Student: The target is a DUF1579 domain-containing protein from a Gammaproteobacteria bacterium: MNNTRKLILSCVVIMFCAPAFAEQTEFPYGEKRPCMQDPLAEFGRYIGEWDIADSTLSPDGKQWVPGAGGKWNFVCIGNGIAIQDFWLPNDGKIGTNLRTYNEQAKQWDIAWTITGMSGFAHILARKEADGNIVMHYKSPIPEPARRITFFPPTAKGWDWKLEISSDAGENWIEVYRITATPTK

The starting binder is a nanobody, numbered sequentially rather than by an antibody scheme: QVQLQESGGGLVQAGGSLKLSCTASGLLLKLFIMGWFRQIARKKREFVASINSGGGRTNYLDSVKGRFIISRDDAKNTLYLQMNSLKPEDTAVYYCAAQAYGFSGKLTEDADYWGQGTQVTVSS

Modelled complex:
Amino acid sequence: MNNTRKLILSCVVIMFCAPAFAEQTEFPYGEKRPCMQDPLAEFGRYIGEWDIADSTLSPDGKQWVPGAGGKWNFVCIGNGIAIQDFWLPNDGKIGTNLRTYNEQAKQWDIAWTITGMSGFAHILARKEADGNIVMHYKSPIPEPARRITFFPPTAKGWDWKLEISSDAGENWIEVYRITATPTK
Amino acid sequence: QVQLQESGGGLVQAGGSLKLSCTASGLLLKLFIMGWFRQIARKKREFVASINSGGGRTNYLDSVKGRFIISRDDAKNTLYLQMNSLKPEDTAVYYCAAQAYGFSGKLTEDADYWGQGTQVTVSS
């Protein structure tokens, strides 16, 4: 647990025993270890702070245009209630996902929102046999259809892609990609 | 740069037909929801028709259903609007629009790219 500054106060102290400020406890994120155990480890392996290099497919489909990049940080919430991330692109937006695991369905239920969005999107995710986590919107339904893939992390970081389909998922076109590297 | 160029507008008598085209450059049509808006003089621009990136879902303003047909030819990078049984109240500037992403399949006034418009005038 971490702290919040409390109290206050400076005084002009005739004695040099200045009042000690109580150290604020940390915000109650809790320990990360519970999110490092299966099934939570499926997203728990992304816990950390990441520098983002992103790119977008140009409107004509011929080139990948570098984005502005940003930061993407993942934390364990409530000693294993959820994994929450904070998407901090260099364009001034802020986004967050609250990622919870549904043990009965053996999949993730995720709530996504970002600057300018009303409400949240409900996203479903599953880890596939190849170690990728594949995500689809449950509501609202995007058009064209969207599919998101998190690739397994290595010591150097991890990759991520967004694909769209205009034919109900028969063919997918990658339109946005991210490479995440550890901030340090 | 992205450009959407409309053509095919003009003057037509009530009951007649016109076919509008919108040719895109710098934009691959198949990646976008495409559609048409129109602006009747001194009124807000209104949605007319849209077609999703796959072509299987279309939406129409109620007053044009059954008279207007939207279509796309992704190989020619061109969007079309066939307008039949035209009425004087269809007189407007018609705009082509492209939107990369949306929910519920709708093309909105916040579309990413717009053409300059083509005038359609239906005489009584």

Where do they meet?

Tutor: The site spans target strands bearing Leu57, Tyr137, Arg146, Ile173 and Tyr176, and loops around Pro59 and from Pro140 to Pro144. The binder's CDR1 loop covers Pro59, CDR2 meets Glu143, and CDR3 follows the proline-rich stretch. All structures and outcomes here are computed predictions from modeled interfaces, not measurements.

Student: How does the mutant p.Phe32Ile + p.Gly105Asp fare?

Tutor: Binder Phe32 rests on target Pro59, and Gly105 grazes target Glu143. The mutant scores far below the start. It has no reliable pose, so I can only infer that losing a ring against proline, or adding an acid near glutamate, is costly.

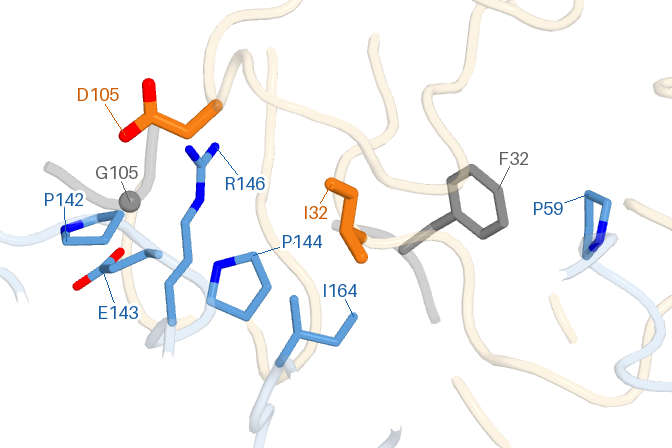
Replacements p.Phe32Ile + p.Gly105Asp near target Pro59 and Glu143, with old side chains gray, new ones orange and target residues blue. Only one of the repeated predictions is pictured each time, with dashes for its possible hydrogen bonds; a bond that most other predictions lack is treated as absent in the text.

Student: What about p.Arg57His + p.Gly105Tyr?

Tutor: Binder Arg57 forms a salt bridge with target Glu143, which Gly105 skims. The mutant comes out about level in the prediction, so the start stays. His57 makes no lasting contact, while Tyr105 lies against Glu143. New packing may offset the lost bridge.

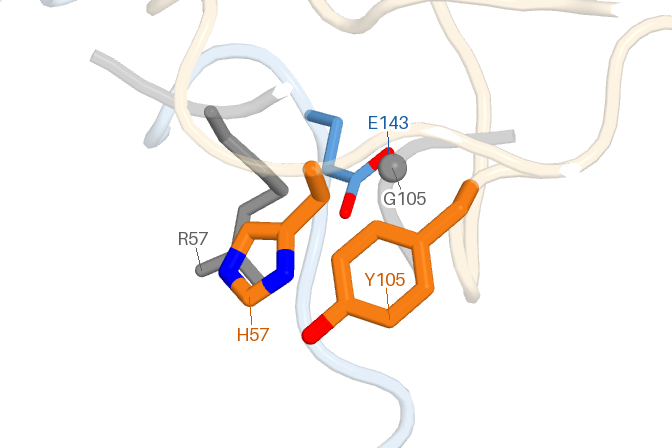
Replacements p.Arg57His + p.Gly105Tyr beside target Glu143.

Student: And p.Gly102Leu + p.Gly105Phe?

Tutor: Binder Gly102 shares a backbone hydrogen bond with target Glu143, and Gly105 just reaches that residue. This mutant outperforms the start in silico and becomes the best design so far. Leu102 meets target Tyr176 and bonds through its backbone to target Arg146. Phe105 nestles among target Tyr137, Pro140, Pro142 and Arg146, largely taking over from binder Phe103. Those flat surfaces plausibly suit an aromatic ring, though either replacement could supply the gain.

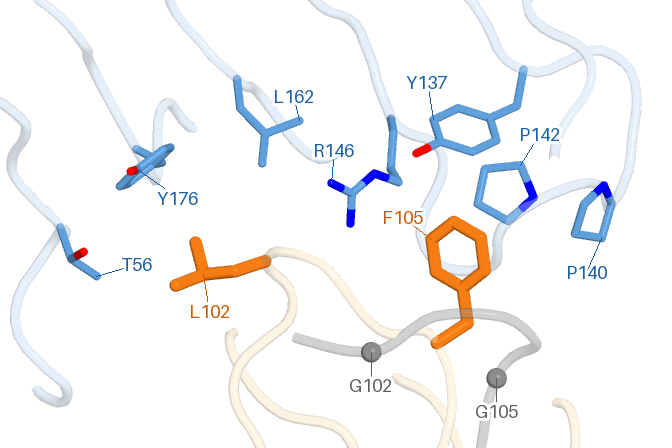
Replacements p.Gly102Leu + p.Gly105Phe near target Tyr137, Arg146 and Tyr176, with the old binder laid onto the new pose.

Student: With those kept, what does p.Arg57Asn + p.Phe103Leu do?

Tutor: Binder Arg57 now hydrogen-bonds to target Ile141 and Glu143, and Phe103 touches target Trp87 and Tyr176. The mutant scores below the best design so far. Asn57 stays against Glu143 without those bonds, and Leu103 only brushes target Arg146. Both new side chains may be too short for the old partners.

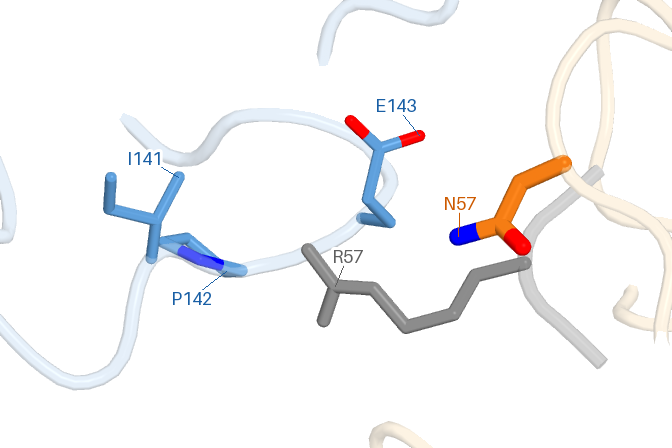
Replacement p.Arg57Asn beside target Ile141, Pro142 and Glu143.

Student: What happens with p.Leu31Tyr + p.Phe105Pro?

Tutor: Binder Leu31 contacts target Ile173, and Phe105 occupies the patch around target Tyr137. The mutant comes out far behind in the prediction. Tyr31 still reaches Ile173, but Pro105 retains only target Pro142, and backbone bonds from CDR2 to target Glu143 disappear. Losing the aromatic ring is a likely cause, although it is not isolated.

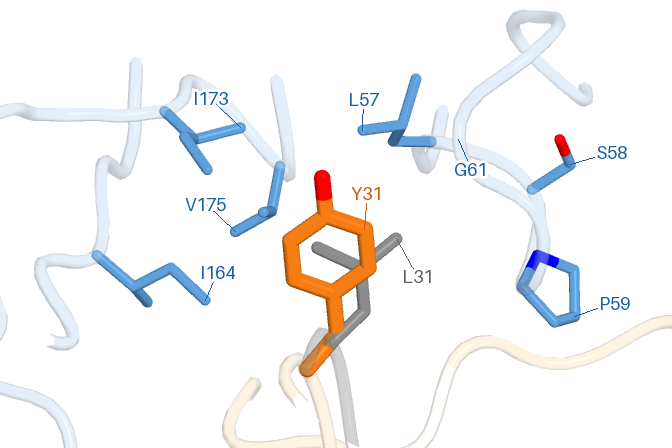
Replacement p.Leu31Tyr near target Leu57, Pro59 and Ile173.

Student: And p.Phe32Ile + p.Phe105Leu?

Tutor: These binder rings cover target Pro59 and the Tyr137 patch, respectively. Replacing them is predicted to destabilize the complex greatly. No dependable pose emerges. Both new residues are hydrophobic, which suggests that shape or aromatic character matters in at least one position.

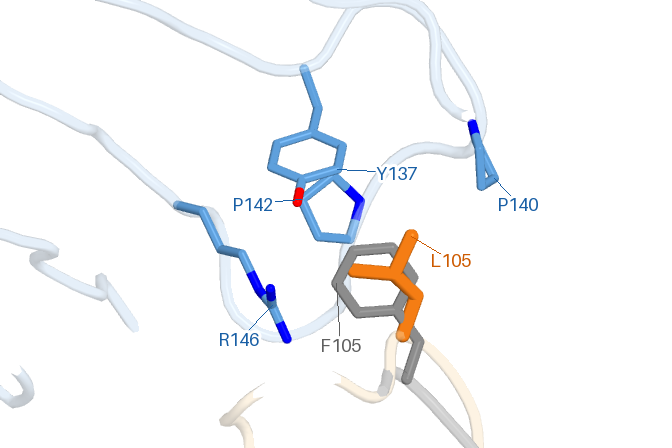
Replacement p.Phe105Leu with target Tyr137, Pro140, Pro142 and Arg146.

Student: How about p.Leu27Gly + p.Ser53Val?

Tutor: Binder Leu27 leans on target Pro59, while Ser53 touches target Pro144 and hydrogen-bonds to target Ser166. The mutant underperforms badly in silico, and its placement is uncertain. Glycine removes a nonpolar side chain and valine removes a hydroxyl, so either might be responsible.

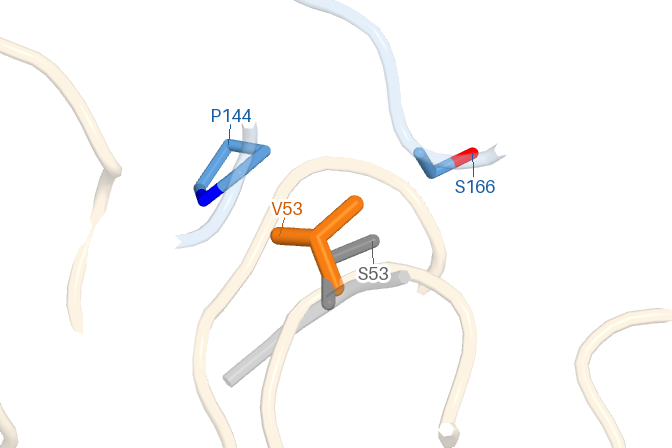
Replacement p.Ser53Val near target Pro144 and Ser166.

Student: What of p.Leu27Asn + p.Tyr101Leu?

Tutor: Binder Leu27 sits against target Pro59, and Tyr101 against target Pro144. This mutant scores far below the best design so far, with no trustworthy pose to inspect. Perhaps polar asparagine, or leucine in place of a ring, covers proline less well.

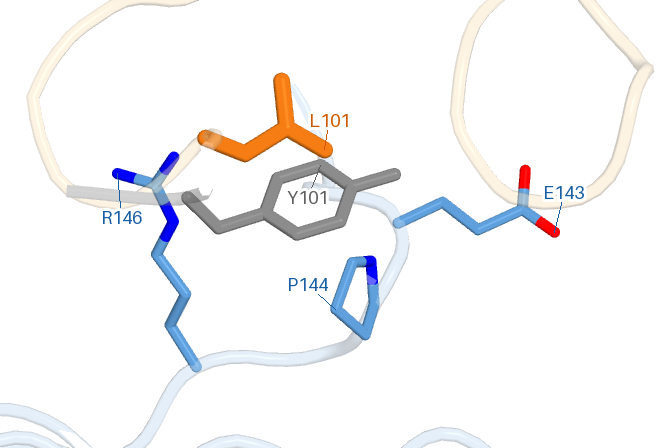
Replacement p.Tyr101Leu beside target Glu143, Pro144 and Arg146.

Student: And p.Leu29Met + p.Ala100Arg?

Tutor: Neither original residue consistently touches the target. The pair is predicted to stabilize the complex, and both are carried forward. Met29 also lacks a regular partner, but Arg100 hydrogen-bonds to the backbone of target Leu57. Binder Tyr101 gains contact with target Ile164 and a bond to the backbone of target Pro144. Arginine's reach probably helps, though methionine could contribute indirectly.

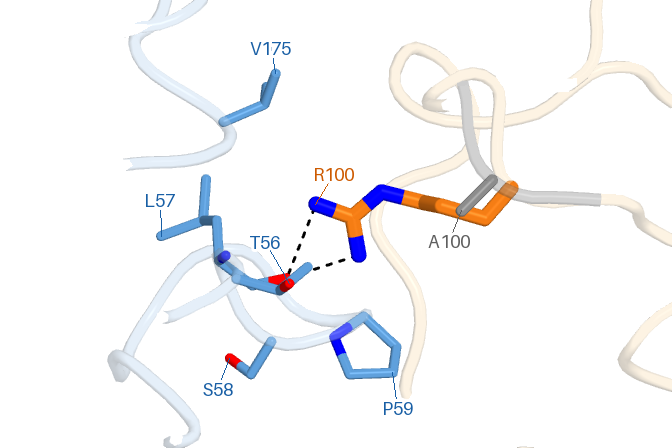
Replacement p.Ala100Arg near target Thr56, Leu57 and Val175.

Student: What does p.Gly54Lys + p.Gln99Glu do?

Tutor: Binder Gly54 lightly brushes target Glu143 and Ser166, and Gln99 has no persistent contact. The mutant comes out ahead in the prediction and becomes the best design so far. Neither new residue holds the target, so their contacts do not explain the gain. Elsewhere, binder Leu31 meets target Leu57, and binder Ser53 switches its hydrogen bond from Ser166 to Glu143.

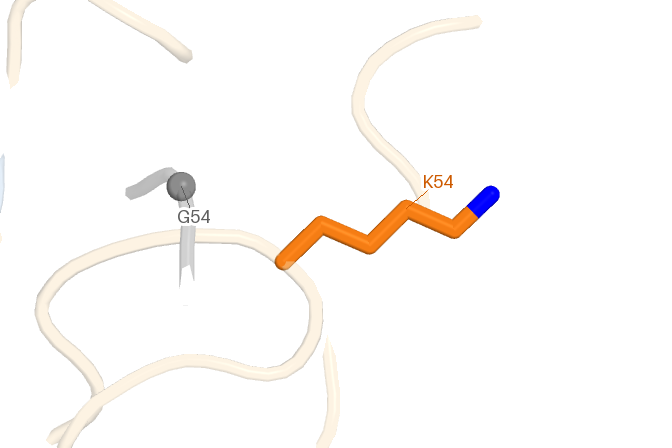
Replacement p.Gly54Lys, with the old binder laid onto the new pose and no target residue close enough to draw.

Student: From there, how does p.Leu31Arg + p.Tyr101Gln fare?

Tutor: Binder Leu31 lies on target Leu57, and Tyr101 spans target Glu143, Pro144, Arg146 and Ile164. The mutant underperforms in silico. Arg31 makes only glancing contacts, and Gln101 offers just a backbone bond to Arg146. New polar contacts elsewhere, including a salt bridge from binder Arg57 to Glu143, apparently cannot repay the lost packing.

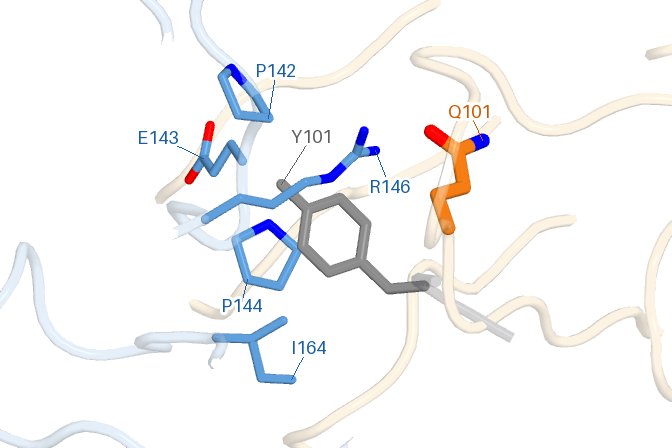
Replacement p.Tyr101Gln among target Glu143, Pro144, Arg146 and Ile164.

Student: And p.Gly56Ala + p.Arg100Lys?

Tutor: Binder Gly56 skims target Glu143, while Arg100 lies along target Leu57 and bonds to its backbone. The mutant scores far below the best design so far. Ala56 presses on Glu143, and Lys100 meets target Thr56 without the old bond. Binder Lys30, Leu31 and Asn52 also lose contacts. Positive charge alone may not suffice at position 100, or the added methyl may disturb CDR2.

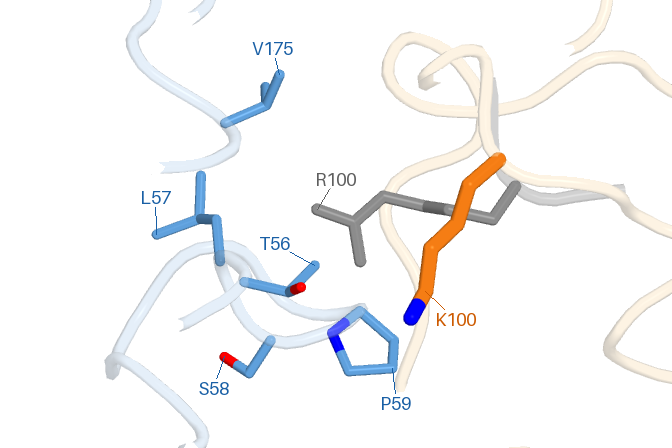
Replacement p.Arg100Lys near target Thr56 and Leu57.

Student: What about p.Leu28Asn + p.Ser53Trp?

Tutor: Binder Leu28 shares a backbone bond with target Pro59 and touches target Asp60, and Ser53 bonds to target Glu143. The mutant comes out far behind in the prediction. Asn28 preserves the old contacts. Trp53 lies against Glu143 and target Ser166 without the hydrogen bond, and binder Tyr101 loses its bond to target Pro144. The bulky ring may crowd this polar network.

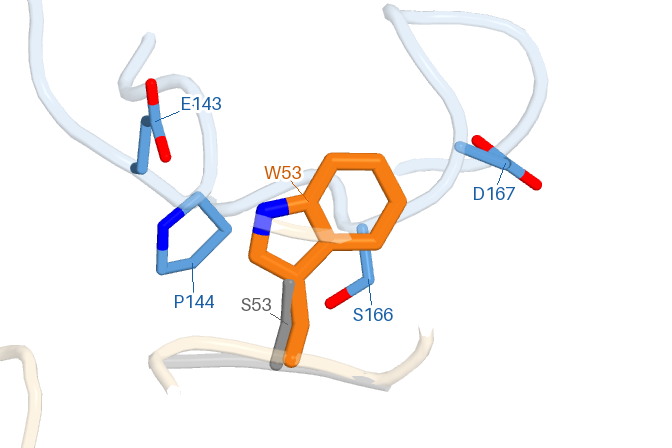
Replacement p.Ser53Trp beside target Glu143, Pro144 and Ser166.

Student: How does p.Gly26Leu + p.Leu31Lys turn out?

Tutor: Binder Gly26 just reaches target Pro59 and Asp60, and Leu31 contacts target Leu57. The pair is predicted to destabilize the complex severely. Without a credible pose, the reason is conjecture: leucine might strain CDR1, or lysine might put charge on a nonpolar surface.

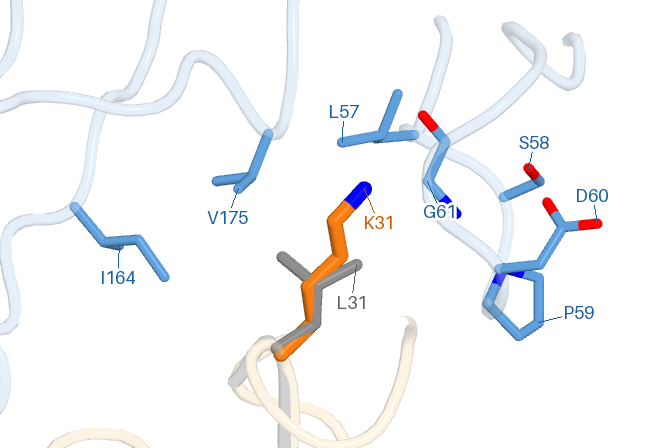
Replacement p.Leu31Lys near target Leu57 and Pro59, with the mutant laid onto the earlier design's pose.

Student: And p.Asn52Tyr + p.Gly56Ile?

Tutor: Binder Asn52 hydrogen-bonds to the backbone of target Glu143, a residue Gly56 grazes. The mutant underperforms by a wide margin in silico. Tyr52 touches Glu143 without that bond, Ile56 adds little contact, and binder Tyr101 loses its bond to target Pro144. Extra bulk seems a poor substitute for well-placed hydrogen bonds.

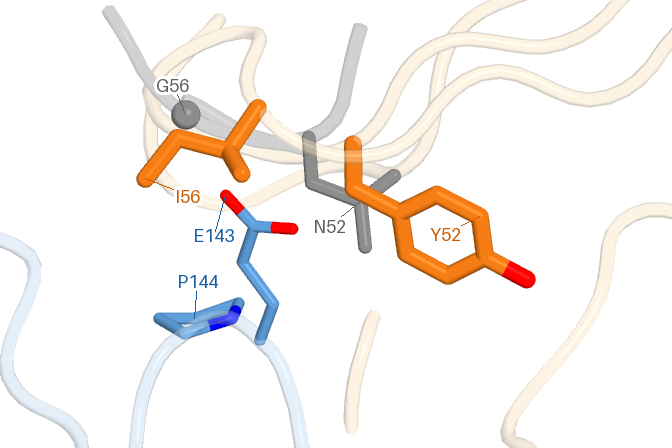
Replacements p.Asn52Tyr + p.Gly56Ile near target Glu143 and Pro144.

Student: What happens with p.Arg57Val + p.Arg100Asn?

Tutor: Binder Arg57 and Arg100 reach the target backbone at Ile141 and Leu57, respectively. The mutant scores far below the best design so far. Val57 keeps its backbone bond to target Glu143 but loses Ile141, and Asn100 has no lasting contact. Both probably lack arginine's reach.

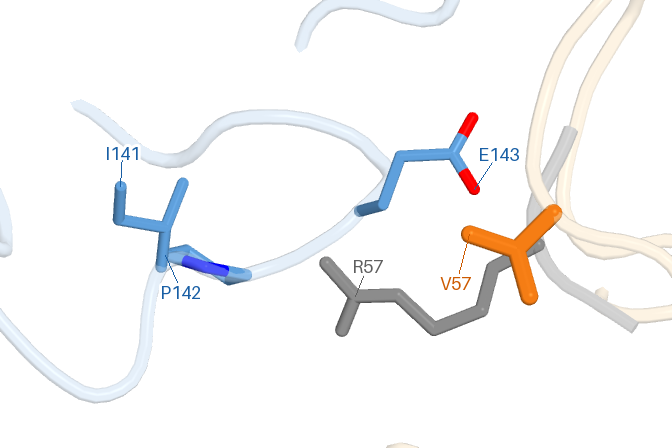
Replacement p.Arg57Val beside target Ile141, Pro142 and Glu143.

Student: Which design is best overall?

Tutor: The one carrying p.Leu29Met + p.Gly54Lys + p.Gln99Glu + p.Ala100Arg + p.Gly102Leu + p.Gly105Phe, which scores far above the start and has a confidently predicted interface: QVQLQESGGGLVQAGGSLKLSCTASGLLMKLFIMGWFRQIARKKREFVASINSKGGRTNYLDSVKGRFIISRDDAKNTLYLQMNSLKPEDTAVYYCAAERYLFSFKLTEDADYWGQGTQVTVSS

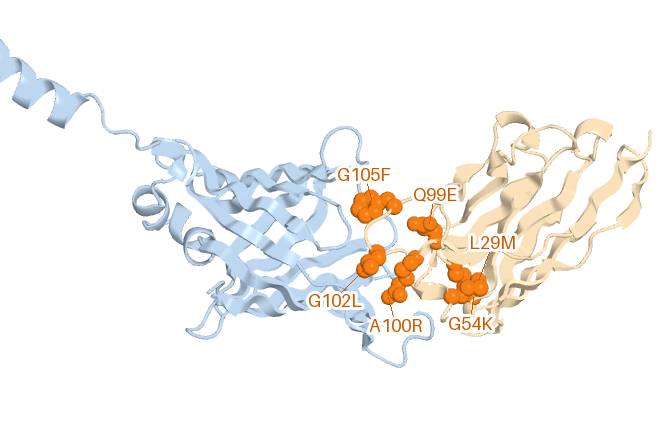
The whole final complex, with the target pale blue, the binder pale orange and side chains that differ from the start as orange spheres.

Student: What does this target want from a binder?

Tutor: Replacements come in pairs here, so individual preferences are inferences. The predictions favor rings against the target's prolines: binder Phe105 at Pro140 and Pro142, Tyr101 at Pro144, and Phe32 at Pro59. They also favor nonpolar cover, with binder Leu27 on target Pro59, Leu31 on target Leu57, and Leu102 and Phe103 by target Val175 and Tyr176.

For polar contacts, they favor long arginines at binder positions 57 and 100 to reach the target backbone, and compact binder Asn52 and Ser53 to bond with target Glu143. They disfavor bulk at binder positions 52, 53 and 56, charge at 31, and trading the interface rings or arginines for smaller side chains.